# Fitting a helical minibinder to a DUF3227 protein

A binder at this site has to cover exposed hydrophobic side chains and bare glycine backbone while accommodating the charged groups beside them. The site belongs to a DUF3227 domain-containing protein from the TACK group of archaea.

Target sequence: MEYSTLRKVIKDSIESGLSVLGDGPKDAIITHFLKRYRLRSLEDVAEYSKEFEEFLKLVFGAGAMYLLKAIVKKMFENLDLEYISTEMSFSEAVSEVRKMVKPIR

Starting binder, 63 residues: MELTESIKRFFREFKDTLHKYMGYSDEEVIRSMYRFLEVLKEDGEDPEFVKAYERVVKEFEEE

Modelled complex:
């Protein structure tokens, strides 16, 4: 899998998972995450997964875990992977799927 | 639509989601709204928007 494809999968998975909030709140959360970390695209979460996880915890407190689990589930579905663990953090899940990227020599 | 009314619509959607899908109590919803207010202030959001947001959150807190 190409890295650019993984970046798009991560973006799409975040948007899908956050859609439970409604379009307005989803868009506001994404906008301010990108603004706070000076990112151009949600695709950058491939490299800033811990920051995204911390941002959701900042806004939602303990309830962030629900949203993060929903996003991980969408990410594994989008990659045709079996989602087995309920204990894997979002940043751990991103780290695992990044291992599927073709090595650069 | 007036800025305040637009923010009220946003908050009701936000509140419904946190309550229905994430099981938040009313108190937890209000805390999340205040946490996001702090994000807006730190990000340098338009002061008029921030004031309207804060007013709406206080109104929801009084319900």
């Amino acid at each position: 899998m190409e890295y650019s494809t993984l970046r798009k999968v991560i973006k799409d998975s975040i948007e899908s998972g956050l859609s439970v909030l409604g379009d307005g709140p989803k868009d506001a959360i994404i906008t301010h995450f990108l603004k706070r970390y000076r990112l151009r695209s949600l695709e950058d979460v491939a490299e800033y997964s811990k920051e995204f996880e911390e941002f959701l915890k900042l806004v939602f407190g303990a309830g962030a875990m629900y949203l993060l689990k929903a996003i991980v589930k969408k990410m594994f579905e989008n990659l045709d992977l079996e989602y087995i663990s309920t204990e894997m953090s979002f940043s751990e899940a991103v780290s695992e799927v990044r291992k599927m990227v073709k090595p650069i020599r | 639509m007036e800025l305040t009314e637009s923010i009220k619509r946003f908050f009701r959607e936000f509140k419904d989601t946190l309550h229905k899908y994430m099981g938040y109590s009313d108190e937890e919803v209000i805390r999340s709204m205040y946490r996001f207010l702090e994000v807006l202030k730190e990000d340098g959001e338009d002061p008029e928007f921030v004031k309207a947001y804060e007013r709406v959150v206080k109104e929801f807190e009084e319900e």

All structures and outcomes here are predicted by a model, and none is measured experimentally.

The binder's first helix lies against target Val20, Pro25, Phe60 and Tyr66, and its second reaches from Val59 to His32 and Arg36. Each heading lists binder substitutions made together in the running best, initially the starting design.

## Serine 32 to aspartate, leucine 40 to phenylalanine, aspartate 43 to asparagine

Computed binding goes down. In the starting design, binder Leu40 and Asp43 both meet target His32, which a bulkier ring might crowd. The mutant cannot be placed reliably, so this remains an inference.

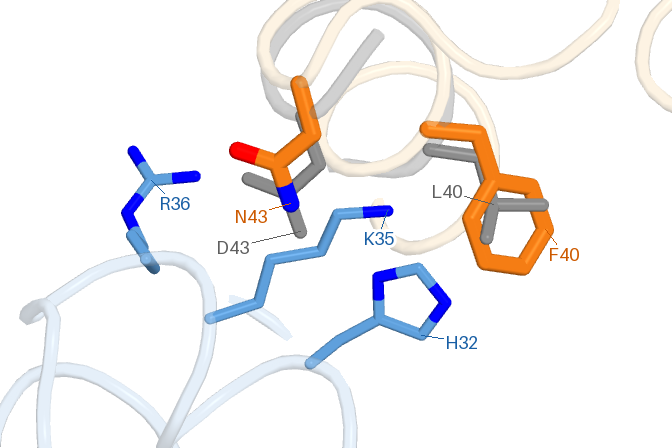
Aspartate 43 to asparagine and leucine 40 to phenylalanine, overlaid on the earlier pose, with old side chains gray, new ones orange and target His32, Lys35 and Arg36 blue. In every panel, a dashed line is a polar contact in that particular model; the text follows the consensus of the predictions, so the two can differ.

## Threonine 17 to valine, serine 32 to aspartate, glutamate 45 to proline

This mutant also lowers computed binding, and its position is uncertain. Valine lacks the hydroxyl with which binder Thr17 can hydrogen-bond to the target's Val20 backbone, and proline cannot reproduce the bond from binder Glu45 to target His32.

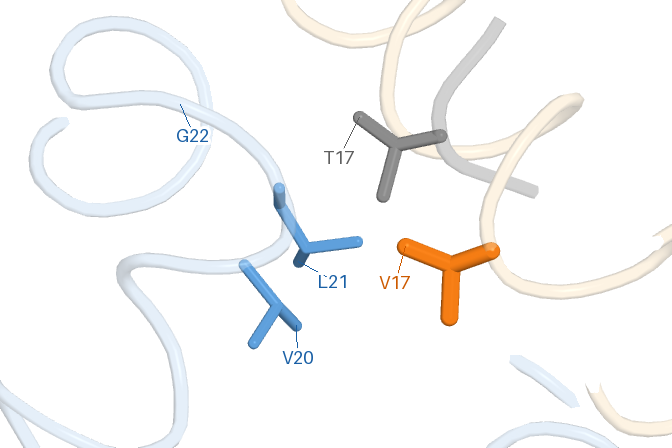
Threonine 17 to valine beside target Val20, Leu21 and Gly22.

## Phenylalanine 10 to valine, leucine 18 to tyrosine, glutamate 45 to aspartate

Computed binding falls, leaving no dependable structure. Binder Phe10 covers target Gly24, Pro25 and Ala28, a patch that valine is probably too short to span. Tyrosine may also fit poorly where binder Leu18 meets target Phe60.

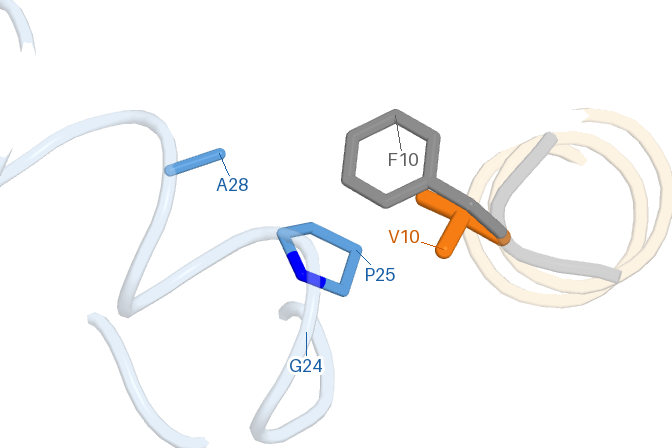
Phenylalanine 10 to valine, overlaid on the earlier pose, near target Gly24, Pro25 and Ala28.

## Phenylalanine 10 to methionine, tyrosine 21 to proline, aspartate 43 to asparagine

The result is weaker computed binding and an unsettled pose. Methionine removes the flat ring over target Pro25, while proline, lacking a backbone amide hydrogen, may distort the binder's first helix.

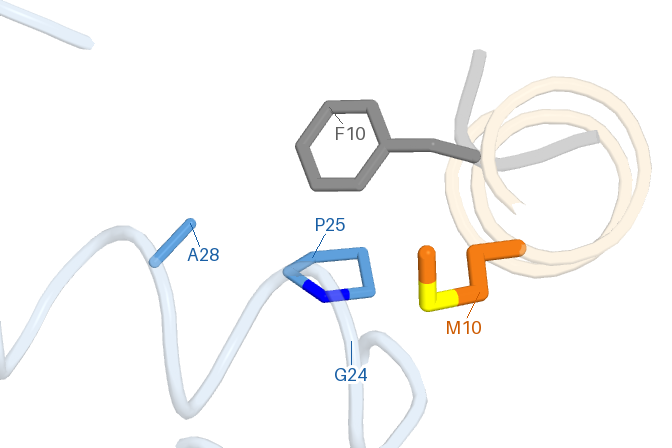
Phenylalanine 10 to methionine beside target Gly24, Pro25 and Ala28.

## Tyrosine 21 to tryptophan, arginine 35 to asparagine, valine 39 to methionine

Again computed binding drops. The new contacts are unknown, but asparagine may fall short of target Val59, which binder Arg35 reaches. Methionine may overfill the space that binder Val39 occupies among target His32, Phe55 and Leu58.

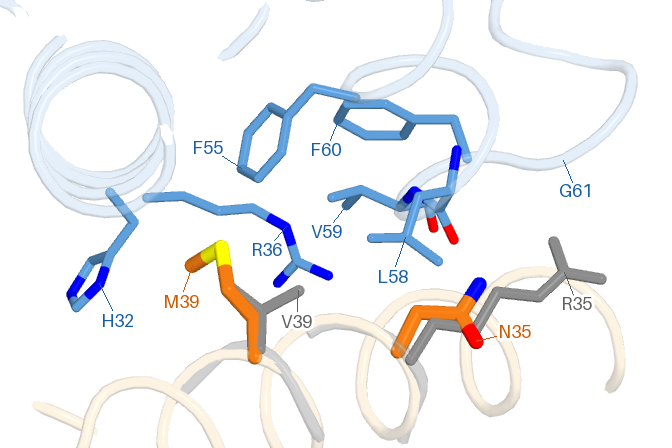
Valine 39 to methionine and arginine 35 to asparagine, overlaid on the earlier pose, near target Phe55, Leu58 and Val59.

## Glutamate 13 to lysine, phenylalanine 36 to tyrosine, valine 39 to glycine

Computed binding declines, and no clear pose emerges. Binder Phe36 sits against target Ala28, Ile29, His32 and Val59, a largely nonpolar setting where a hydroxyl could be costly. Glycine gives up side-chain packing and tends to loosen helices.

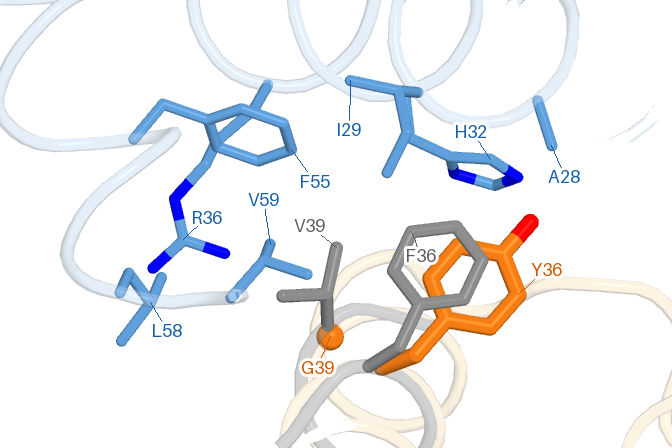
Phenylalanine 36 to tyrosine and valine 39 to glycine, overlaid on the earlier pose, near target Ile29, His32 and Phe55.

## Tyrosine 24 to phenylalanine, phenylalanine 36 to leucine, aspartate 43 to asparagine

These substitutions reduce computed binding. The binder loses its hydroxyl near the target's Phe60 backbone, its ring against Ala28 and a charge near Lys35. With no trustworthy structure and three simultaneous changes, none can be singled out.

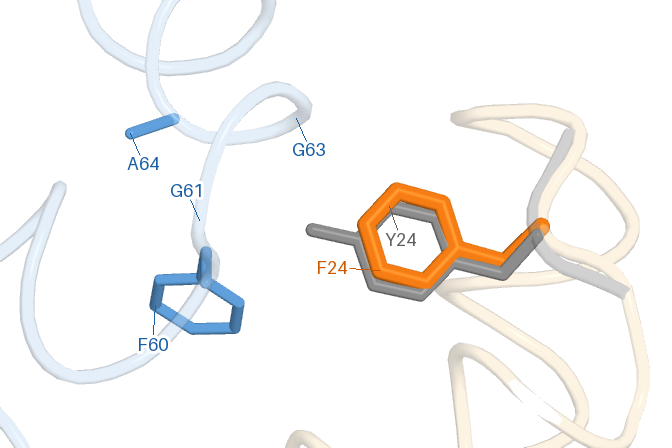
Tyrosine 24 to phenylalanine, overlaid on the earlier pose, near target Phe60 and Gly63.

## Glutamate 13 to histidine, tyrosine 21 to leucine, glutamate 45 to asparagine

Computed binding goes down, and the placement is doubtful. Binder Glu13 originally rests on target Pro25, and binder Glu45 bonds to target His32. Removing both acids may lessen attraction to the site's basic residues.

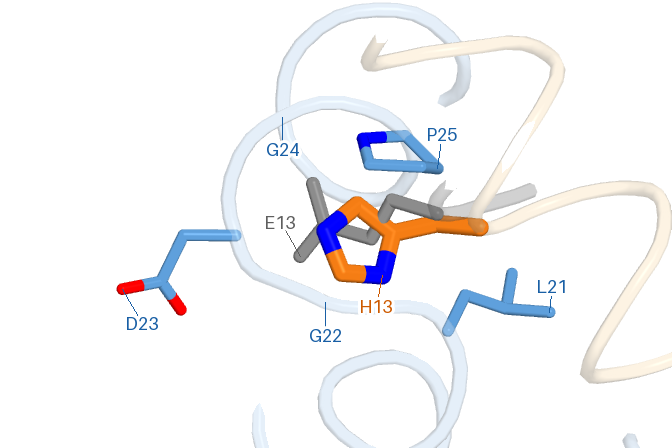
Glutamate 13 to histidine beside target Asp23 and Pro25.

## Tyrosine 21 to proline, arginine 35 to tryptophan, glutamate 42 to serine

The mutant has lower computed binding and no firm pose. Serine cannot keep the salt bridge from binder Glu42 to target Arg36, and proline may again strain the first helix.

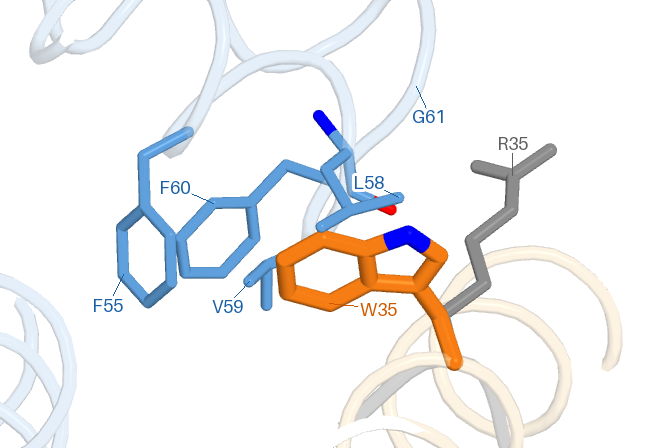
Arginine 35 to tryptophan, overlaid on the earlier pose, near target Leu58 and Val59.

## Methionine 22 to histidine, phenylalanine 36 to methionine, valine 39 to glutamate

Computed binding decreases, so the starting design remains the running best. The mutant's geometry is unresolved, but the old arrangement would press a carboxylate against target Phe55 and Leu58, and a polar histidine against Leu67, probably at a cost in desolvation.

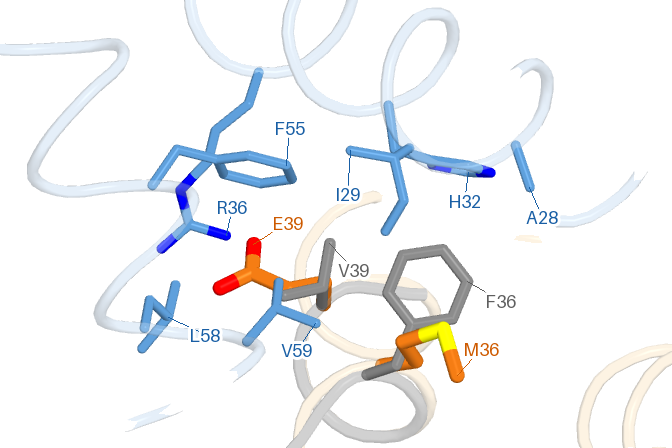
Phenylalanine 36 to methionine and valine 39 to glutamate, overlaid on the earlier pose, near target His32, Phe55 and Leu58.

## Threonine 17 to asparagine, serine 32 to threonine, phenylalanine 60 to isoleucine

Computed binding goes up, and this mutant becomes the running best. Binder Asn17 still touches target Val20 and Leu21, but the hydrogen bond shifts from the backbone of the former to that of the latter. Binder Thr32, with its extra methyl group, settles against target Val59 and Phe60, which serine only grazes. Binder Ile60, in the third helix, makes no lasting target contact.

Elsewhere, binder Glu13 bonds to the target's Asp23 backbone, Tyr21 meets target Val20, and Asp43 forms a salt bridge with target Arg36, while Glu45 loses its bond to target His32. The gain may be shared among these adjustments.

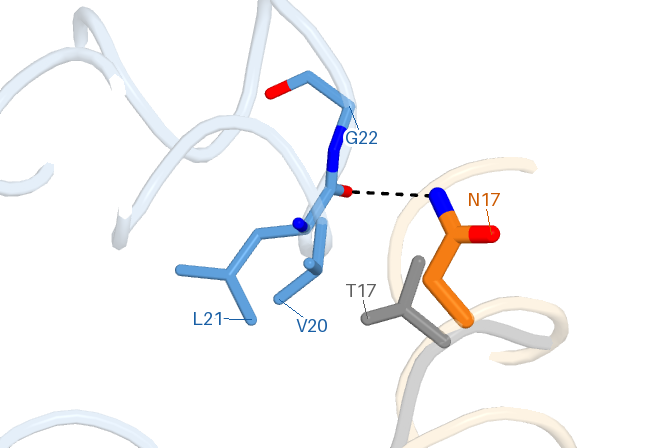
Threonine 17 to asparagine beside target Val20, Leu21 and Gly22.

## Tyrosine 21 to glutamine, tyrosine 24 to phenylalanine, glutamate 42 to aspartate

Computed binding rises sharply, and all three substitutions are kept. Binder position 21 trades packing against target Val20 for a backbone hydrogen bond with target Tyr66. Binder Phe24 gives up tyrosine's hydrogen bonds to the target backbone and lies against Phe60 and Gly63, a surface that plausibly suits a nonpolar ring. The same substitution appears in an earlier losing mutant, so context may matter.

The shorter binder Asp42 loses the salt bridge to target Arg36, and binder Asn17, Met22 and Phe36 each shed some packing. The contacts alone do not explain so large a gain.

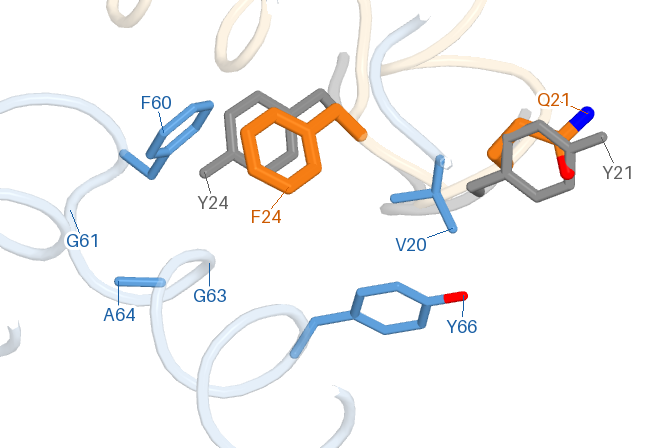
Tyrosine 24 to phenylalanine and tyrosine 21 to glutamine beside target Val20, Phe60, Gly63 and Tyr66.

## Glutamate 13 to serine, glutamine 21 to phenylalanine, glutamate 45 to glutamine

A steep fall in computed binding follows, with no credible pose. Serine probably cannot match the reach of binder Glu13 to target Gly22, Asp23 and Pro25. Neutral glutamine also forfeits the salt bridge that binder Glu45 now makes with target Lys35.

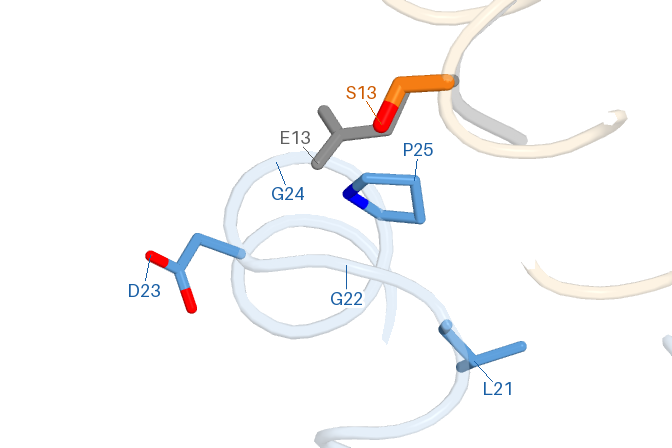
Glutamate 13 to serine, overlaid on the earlier pose, near target Gly22, Asp23 and Pro25.

## Glutamate 2 to threonine, methionine 22 to leucine, phenylalanine 49 to leucine

Computed binding improves, giving a new running best. Binder Leu22 retains methionine's contacts with target Tyr66 and Leu67 but releases Val20, which binder Asn17 regains. Leucine is less flexible and may cost less to immobilize. Binder Thr2 and Leu49 have no persistent target contacts, so any contribution is presumably indirect. The gain comes even though binder Glu45 lets go of target His32 and Lys35.

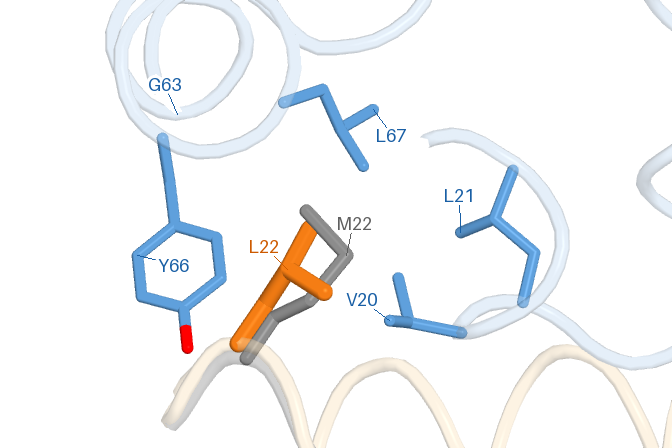
Methionine 22 to leucine beside target Val20, Tyr66 and Leu67.

## Glutamate 13 to aspartate, leucine 18 to tyrosine, valine 39 to isoleucine

Computed binding drops heavily, and the complex is poorly defined. The shorter acid may miss the target's Asp23 backbone, while tyrosine and isoleucine may crowd target Phe60 and Phe55, respectively.

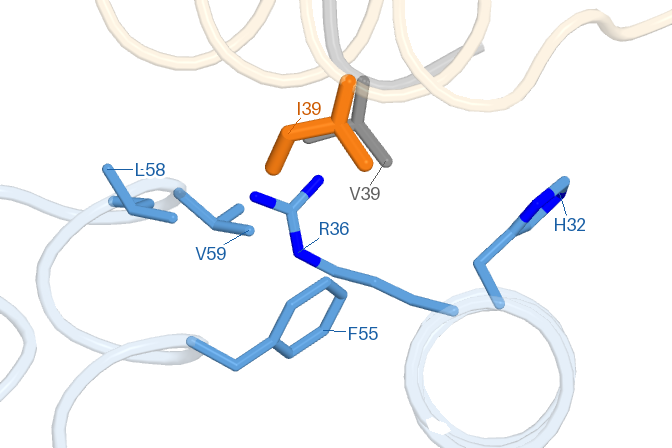
Valine 39 to isoleucine beside target Phe55 and Leu58.

## Phenylalanine 10 to glutamine, phenylalanine 24 to leucine, arginine 35 to glutamate

This mutant loses much of its computed binding and cannot be positioned with confidence. It removes the rings covering target Gly24 and Gly63 and puts an acid near target Val59, all plausible costs on a nonpolar surface.

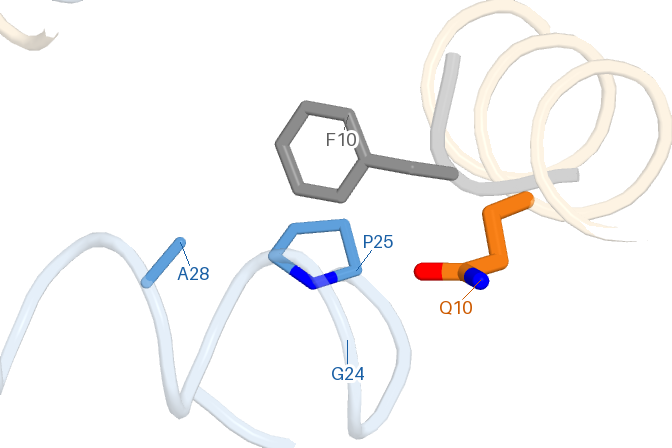
Phenylalanine 10 to glutamine beside target Gly24, Pro25 and Ala28.

## Phenylalanine 24 to isoleucine, arginine 35 to serine, aspartate 43 to alanine

Computed binding goes far down, and the running best stands. Alanine cannot form the salt bridge with target Arg36. The smaller isoleucine and serine probably cover less of target Phe60 and Val59, though no reliable pose confirms this.

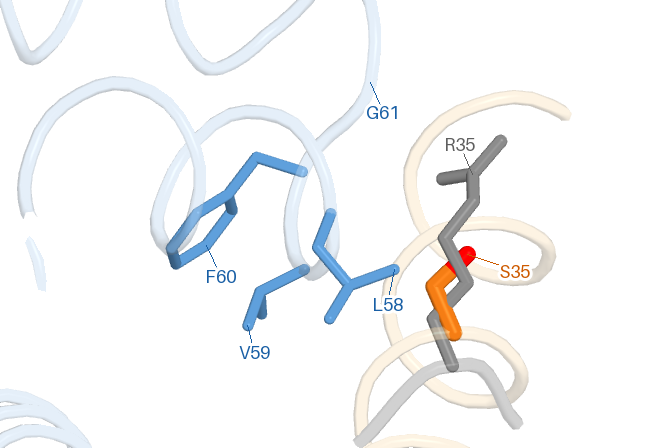
Arginine 35 to serine beside target Leu58, Val59 and Phe60.

## The resulting design and the site's preferences

The best design overall carries Thr2, Asn17, Gln21, Leu22, Phe24, Thr32, Asp42, Leu49 and Ile60. Its interface is confidently predicted, and its computed binding is far above that of the start.

Final sequence: MTLTESIKRFFREFKDNLHKQLGFSDEEVIRTMYRFLEVLKDDGEDPELVKAYERVVKEIEEE

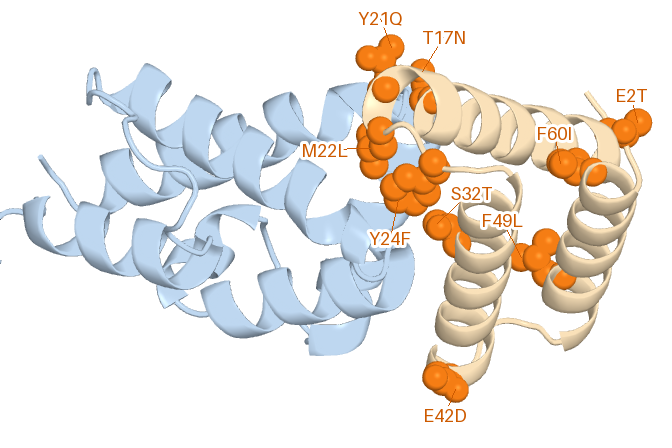
The final complex, with the target pale blue, the binder pale orange and side chains that differ from the start as orange spheres.

Because the substitutions come in groups, preferences at single positions are inferences. The predictions favor aromatic rings on the shallow surfaces: binder Phe10 over target Gly24 and Pro25, Phe14 and Phe24 against target Phe60, and Phe36 against target Ala28 and His32. Compact side chains fill in around them, with binder Leu18 and Thr32 at target Phe60, Leu22 at target Tyr66 and Leu67, Val39 at target Phe55 and Leu58, and Leu40 at target His32. The long binder Arg35 covers target Val59.

The favored polar contacts are hydrogen bonds from binder Glu13 and Asn17 to the target's Asp23 and Leu21 backbone, a backbone bond between binder Gln21 and target Tyr66, and a salt bridge from binder Asp43 to target Arg36. The salt bridges from binder positions 42 and 45 appear dispensable. In the binder, the predictions argue against replacing the rings at 10, 24 and 36 with nonaromatic groups, shortening Glu13 or Arg35, enlarging Leu18 or Val39, placing acids against the hydrophobic patch, and putting proline in the first helix.